Q: The target is a GCN5-related N-acetyltransferase from Ktedonobacterales, with this sequence: MLDTHTLLRRHLEAVWYFQIPPLTQTHTIVPAPYQPPWHLCIATLQPTNEQLYIWRSDVTPQQGEQLLQHVRQLQAATEVEAVSQGVSASREVALVQTATPTMDLAEARRLARRISPEERHIIATFLPEDVDYFSAPQQQPVFGVVEHDRLVSVAHSSRHTPDACELGIETLPEARRKGYALAATLLWAEAITQEGLLPIYSALASNHASLRLAHCAGYRPFAHALQLTLT

The starting design is an 85-residue minibinder: MTEESEKKRQELLKMADELKDEEKARKILKKLIRWKGRHPPEKKKKVESMTIEEMKEGIKDLVRGANLPEMIEKADEIFQKILGE

Co-folded model of the target and the binder:
Amino acid sequence: MLDTHTLLRRHLEAVWYFQIPPLTQTHTIVPAPYQPPWHLCIATLQPTNEQLYIWRSDVTPQQGEQLLQHVRQLQAATEVEAVSQGVSASREVALVQTATPTMDLAEARRLARRISPEERHIIATFLPEDVDYFSAPQQQPVFGVVEHDRLVSVAHSSRHTPDACELGIETLPEARRKGYALAATLLWAEAITQEGLLPIYSALASNHASLRLAHCAGYRPFAHALQLTLT
Amino acid sequence: MTEESEKKRQELLKMADELKDEEKARKILKKLIRWKGRHPPEKKKKVESMTIEEMKEGIKDLVRGANLPEMIEKADEIFQKILGE
Repeated sequence: MLDTHTLLRRHLEAVWYFQIPPLTQTHTIVPAPYQPPWHLCIATLQPTNEQLYIWRSDVTPQQGEQLLQHVRQLQAATEVEAVSQGVSASREVALVQTATPTMDLAEARRLARRISPEERHIIATFLPEDVDYFSAPQQQPVFGVVEHDRLVSVAHSSRHTPDACELGIETLPEARRKGYALAATLLWAEAITQEGLLPIYSALASNHASLRLAHCAGYRPFAHALQLTLT
Repeated sequence: MTEESEKKRQELLKMADELKDEEKARKILKKLIRWKGRHPPEKKKKVESMTIEEMKEGIKDLVRGANLPEMIEKADEIFQKILGE
């Protein structure tokens, strides 16, 4: 089992496609020339509540003080929105699979299967504009549910690094609430783990549907990220 | 990031600034979001309702944030395909 700092490092590197040093200090700088869209990411680790600050390398001392002042305002105000003063904020949850899913793998295999990149005719039934995307090697492996010869729910690798893959999941509106996303997600996570890679789950804190799917798939939060951008 | 990839990034940023065709800008932005964006956060404004200036800025943001040479190459491929239509 990876320690929480290593989990966070793997997560951030996959999500933002950068490489950062081990997270051994309270403050870490993302090396140039990487350009995540945020200037500061504050990760709060669970259950310790330890906070780690990850800075974009181009943040000046003056900008850093502006960002930290905004954080103090957010912490002092329970429900006051303070982001309109030149700083925007985004909240994400990072999760790892540590609990038993609500669906076992035998049931998941009855609902979902691997979709090979050569099955372009099936992939076209899902989102025809995205056949090239779902057929590309970077997005593999792809798992999905085929219902009446139509692909209706898809799990794939939206990010793929040598150490980790981030889940991408989409279900057609008419196919929702049938356990299809859960089944595809479980088979995808199994395949990623069998390749020796870390399956990454992250979502905006406001994306309640995604967080519920994560919970059903056995994922539990290990970190919360506050991402701050000077506007 | 290689010197060649960085030169290509600057070329793509210039091409984005020069976009005038709203339909082509929308197609480029949608493809870049699919290929280079993270699962995008819930946005206040859908791509279909963005002005050309909003779309150009979104395109430039995605090009600036491409942290792998392969992402720059894919962005270039998207620009070339759509602008060549």

What does the site look like?

A: It mixes aromatic and charged surfaces. The binder's second helix lies against target Tyr133 and Phe134, beside the acidic Asp130 and Glu170. The following loop reaches target Trp16, Glu92 and Glu166, while a later loop and the fifth helix cover target Tyr17. All structures and binding changes here are computed predictions, not measurements.

Q: Each step is compared with the incumbent, the best design so far. What does Arg34Asn do in the binder's second helix?

A: Predicted affinity decreases sharply. Arg34 forms salt bridges with target Asp130 and Glu170 and rests against target Tyr133 and Phe134. Asparagine is short and neutral, so it probably cannot do either job well. This variant cannot be placed reliably on the target, so its contacts are unknown.

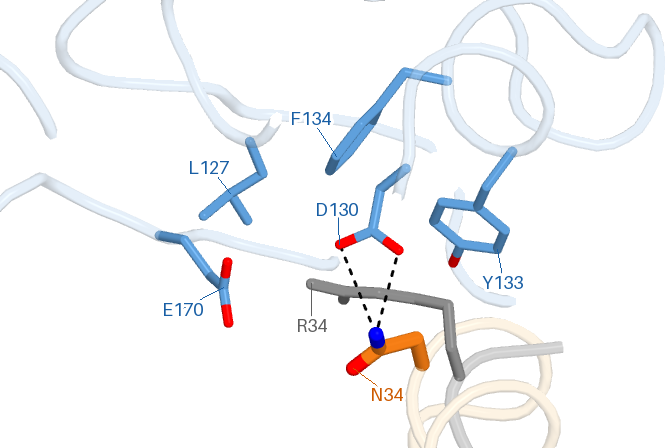
Arg34Asn, with the old side chain in gray, the new one in orange, and target residues, including Asp130, Tyr133 and Glu170, in blue. The close-ups each come from a single predicted structure, whose polar contacts are dashed; only those that persist from model to model count as bonds in the text.

Q: What about Leu68Asp, in the later loop?

A: It ranks lower than the starting design. Leu68 lies against target Tyr17, whereas aspartate only grazes it, and binder Trp35 also loses contact with target Asp132. A short, charged side chain is probably a poor cover for an aromatic ring.

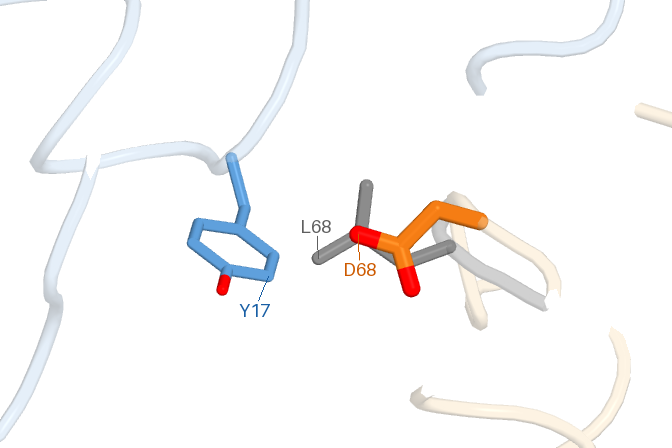
Leu68Asp beside target Tyr17.

Q: And Lys20Pro?

A: Predicted affinity increases, and this becomes the incumbent. Neither residue at this loop position makes steady contact with the target, but binder His39 gains a hydrogen bond to target Glu92 and a contact with target Leu204. Proline may act indirectly by restricting the loop's shape.

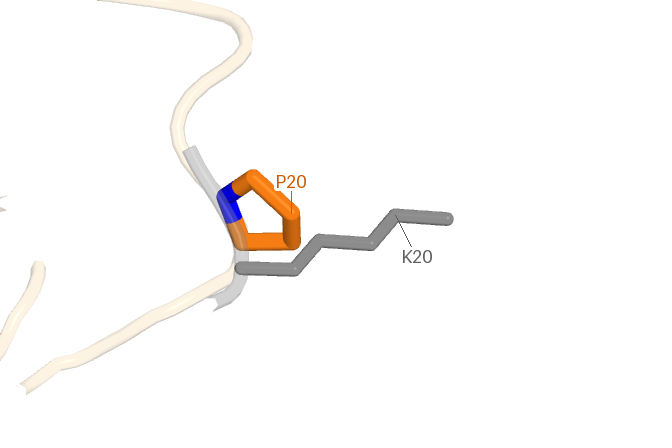
Lys20Pro, with no target residue near enough to draw.

Q: With Pro20 in place, how does His39Asn fare?

A: The replacement is predicted to be harmful. From its loop, His39 hydrogen-bonds to target Glu92 and nestles against target Ala203 and Leu204. Asparagine keeps none of this, which suggests that the ring's reach and surface matter along with its polarity.

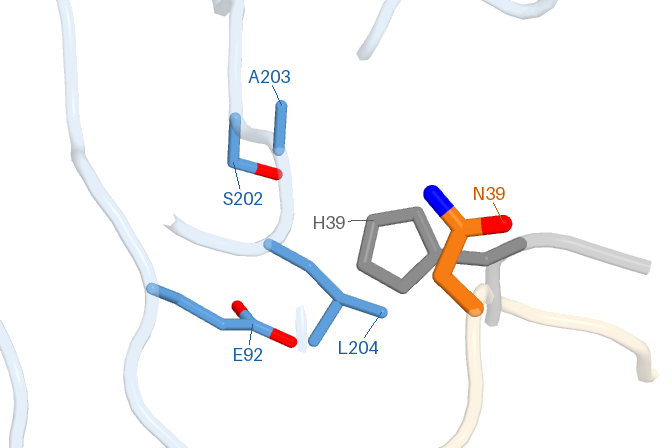
His39Asn with target Glu92, Ser202, Ala203 and Leu204.

Q: What happens when Leu68Asn comes with Met71Trp?

A: The pair ranks far lower. Asn68 still meets target Tyr17, but Trp71 in the fifth helix loses the contact methionine has with that residue. Binder His39 also leaves target Leu204, although binder Lys81 gains a salt bridge to target Asp132. Tryptophan may be too bulky, but neither replacement can be blamed alone.

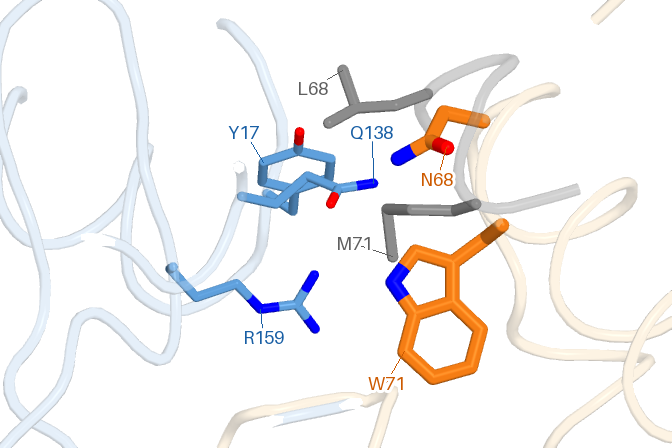
Leu68Asn and Met71Trp with target Tyr17, Gln138 and Arg159.

Q: How about Arg38Gln with Glu70Met?

A: This step is predicted to be damaging. Binder Arg38 extends from a loop to pair with target Glu92 and Glu166, hydrogen-bond to Ser202 and lean on Val15 and Trp16. Glutamine holds none of these, and binder His39 loses target Glu92 and Leu204. In the fifth helix, Met70 makes fuller contact with target Gln138 than glutamate does. Losing arginine is the likelier cause, though it is not isolated.

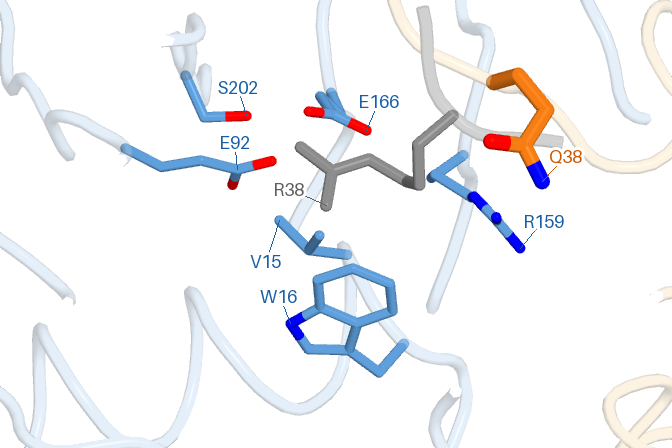
Arg38Gln amid target Val15, Trp16, Glu92, Arg159, Glu166 and Ser202.

Q: What does Glu42Asp do in the third helix?

A: Predicted affinity decreases. Glu42 hydrogen-bonds to target Asn207, while aspartate finds no lasting partner, and binder His39 slips off target Leu204. The charge is unchanged, so the shorter reach is the likely problem.

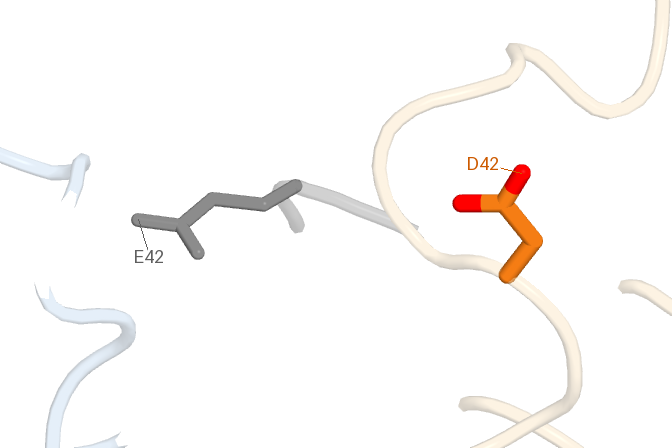
Glu42Asp, with the old binder overlaid on the new pose and no target residue near enough to draw.

Q: Back in the second helix, what about Arg34Leu?

A: It is predicted to be very harmful. Leucine still touches target Asp130 and Tyr133, but gives up target Phe134 and the salt bridges. Binder His39 also loses its hold on target Glu92 and Leu204. Hydrophobic contact alone seems unable to substitute for arginine.

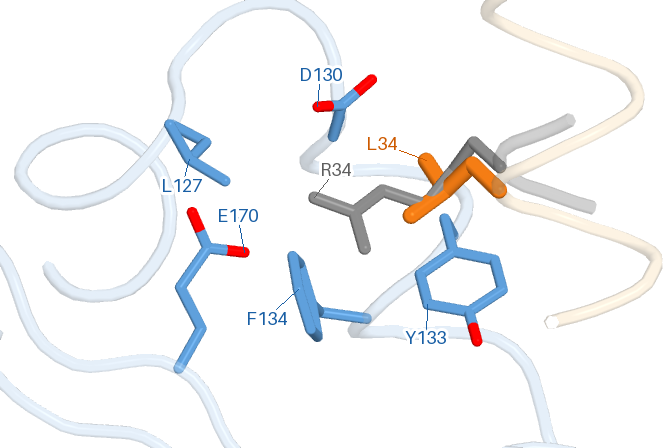
Arg34Leu with target Leu127, Asp130, Tyr133, Phe134 and Glu170.

Q: And Arg34Val?

A: Predicted affinity decreases greatly. Valine keeps and loses the same local contacts as leucine, this time without losses elsewhere. Together, the replacements at this position suggest that the acidic and aromatic patch needs a long, positively charged side chain.

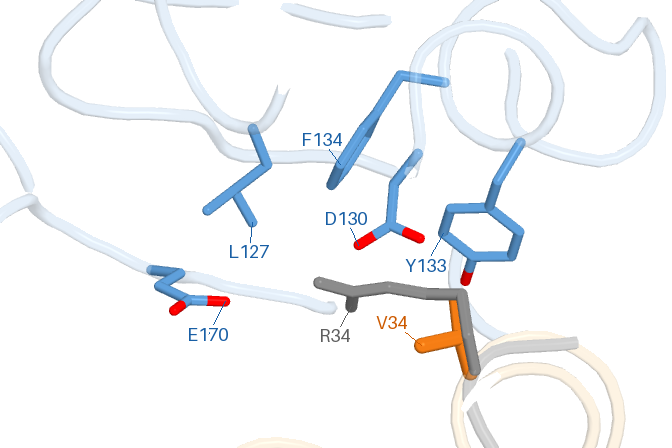
Arg34Val with target Leu127, Asp130, Tyr133, Phe134 and Glu170.

Q: How does Arg38Lys with Glu42Leu compare?

A: It ranks lower, so the incumbent still carries only Lys20Pro. Lysine keeps a salt bridge to target Glu166 and hydrogen-bonds to Ser202, but misses target Glu92, Val15 and Trp16. Leu42 drops the hydrogen bond to target Asn207, and binder His39 loses target Leu204. Arginine's broad tip may span the acids better than lysine's amine, but either replacement could be responsible.

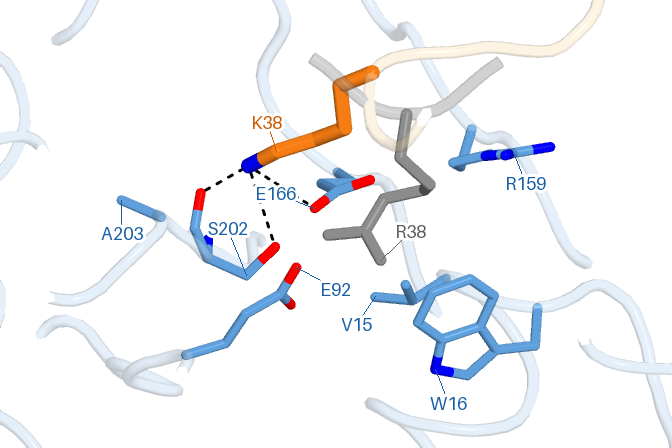
Arg38Lys among target residues including Trp16, Glu92, Glu166 and Ser202.

Q: What about Pro41Lys with Gly65Ser?

A: The pair is predicted to be advantageous, and both are carried forward. In the third helix, Pro41 rests on target Glu170, whereas lysine sits near the like-charged target Arg176. In the fourth, Gly65 brushes target Gln35, and serine extends that light contact to target Pro36 and Pro37. These contacts do not explain the gain or show which replacement supplies it.

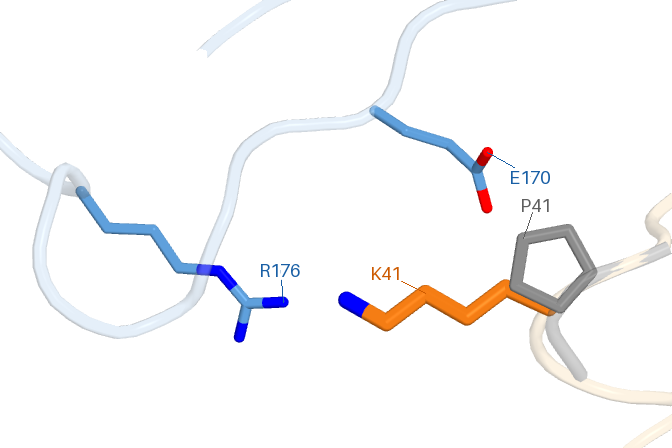
Pro41Lys with target Glu170 and Arg176.

Q: On that incumbent, what does Lys36Leu do?

A: It is predicted to be helpful and joins the incumbent. Either residue at this end of the second helix hydrogen-bonds to target Arg159 through its backbone. With leucine, binder Gly37 adds its own backbone bond to that arginine, while binder Asn67 loses one to the backbone of target Gln35. Removing a positive charge may let the backbone settle against the arginine.

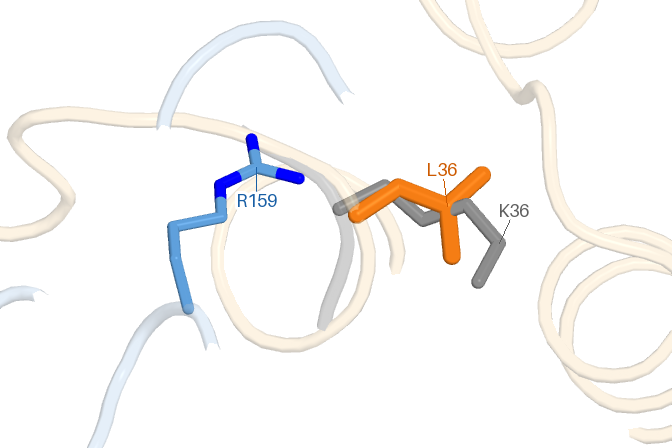
Lys36Leu beside target Arg159.

Q: What comes of Ser65Gly with Leu68Lys?

A: Predicted affinity is about unchanged, so the incumbent stays. Position 65 only skims the target either way. Lys68 preserves leucine's contact with target Tyr17 and adds a hydrogen bond to the backbone of target His160. Its long hydrocarbon stem probably covers the ring in a way aspartate cannot.

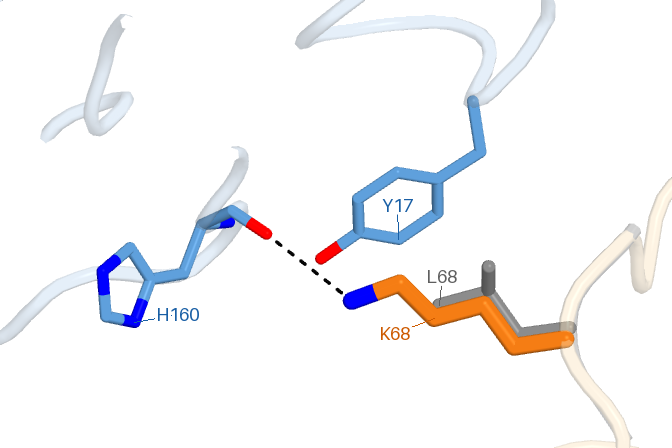
Leu68Lys with target Tyr17 and His160.

Q: And Lys44Leu with Lys74Leu?

A: The step is predicted to be tolerated, with no gain, and is not kept. Leu44 gives up a salt bridge from the third helix to target Asp130, and position 74 in the fifth helix has no steady contact before or after. New links from binder Asn67 to target Gln35 and from binder Lys81 to target Asp132 might compensate, or the lost bridge may matter little.

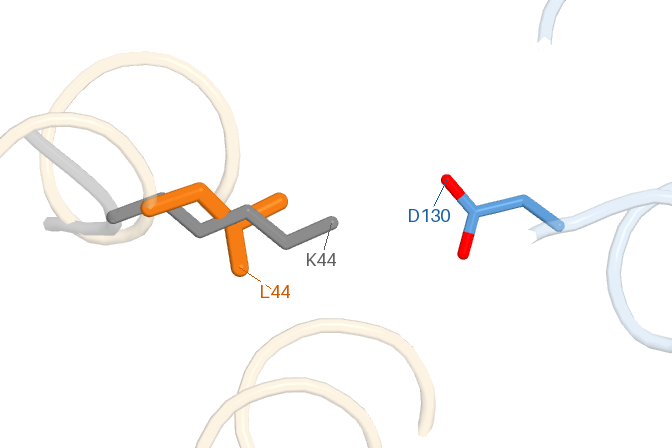
Lys44Leu with target Asp130.

Q: How do Glu23Lys and Lys41Thr fare together?

A: They rank about level with the incumbent, which stays. Position 23 in the second helix has no regular target partner with either charge, and both lysine and threonine at 41 merely graze target Glu170. Lysine itself therefore seems unnecessary there.

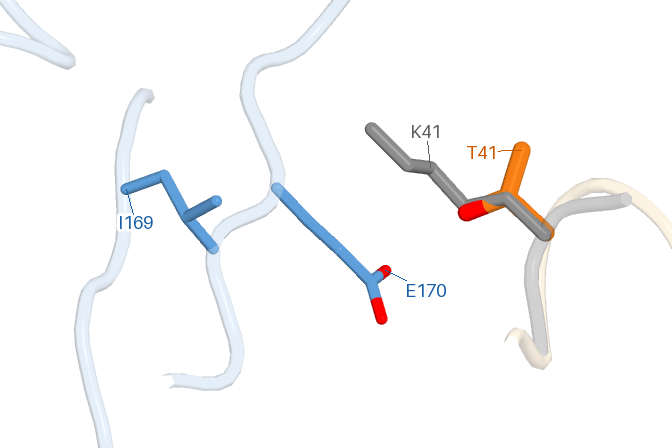
Lys41Thr with target Ile169 and Glu170.

Q: What about Lys44Asn on its own?

A: It is predicted to be harmless but no better, and is not adopted. The salt bridge to target Asp130 disappears again, now without new contacts elsewhere. That suggests it contributes little, perhaps because binder Arg34 already pairs with the same acid.

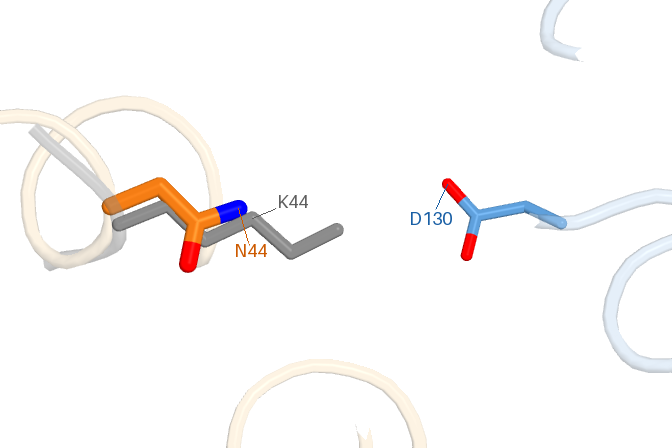
Lys44Asn with target Asp130.

Q: Which design is best overall?

A: The one carrying Lys20Pro, Lys36Leu, Pro41Lys and Gly65Ser. It ranks far higher than the start, and its interface is predicted with confidence. Its sequence is: MTEESEKKRQELLKMADELPDEEKARKILKKLIRWLGRHPKEKKKKVESMTIEEMKEGIKDLVRSANLPEMIEKADEIFQKILGE

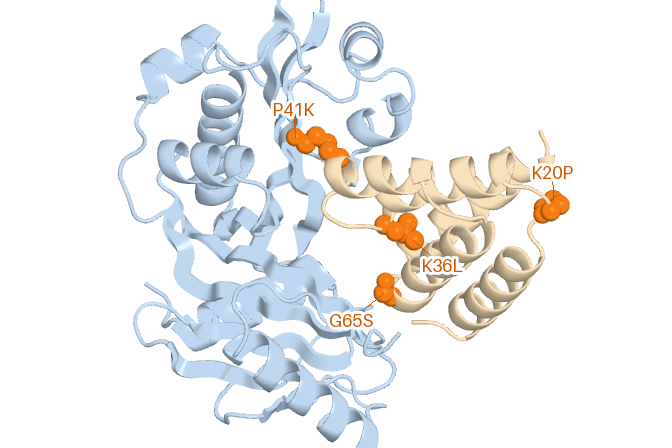
The whole final complex, with the target in pale blue, the binder in pale orange, and side chains that differ from the start as orange spheres.

Q: What does this target want from a binder?

A: Most clearly, the predictions favor arginine at binder position 34, spanning target Asp130 and Glu170 beside the aromatic patch. They also favor histidine at 39 for target Glu92 and Leu204, and glutamate's full length at 42 for target Asn207. Arginine at 38, between target Glu92 and Glu166, and methionine at 71, on target Tyr17, look preferable too, though that evidence comes from paired replacements. Binder position 68 appears to need enough hydrocarbon to cover the same tyrosine, as leucine or lysine provides.

Leucine is favored over lysine at binder position 36, near target Arg159, and proline over lysine at 20, away from the interface. Binder Lys41 and Ser65 are favored as a pair, though neither looks essential, and Lys44 seems dispensable. Binder Lys31, Trp35 and Asn67 also contact the target, but their importance is untested. The predictions argue against shortening or neutralizing the arginines that reach the target's acids, trimming the side chains at 39 and 42, or placing aspartate against target Tyr17.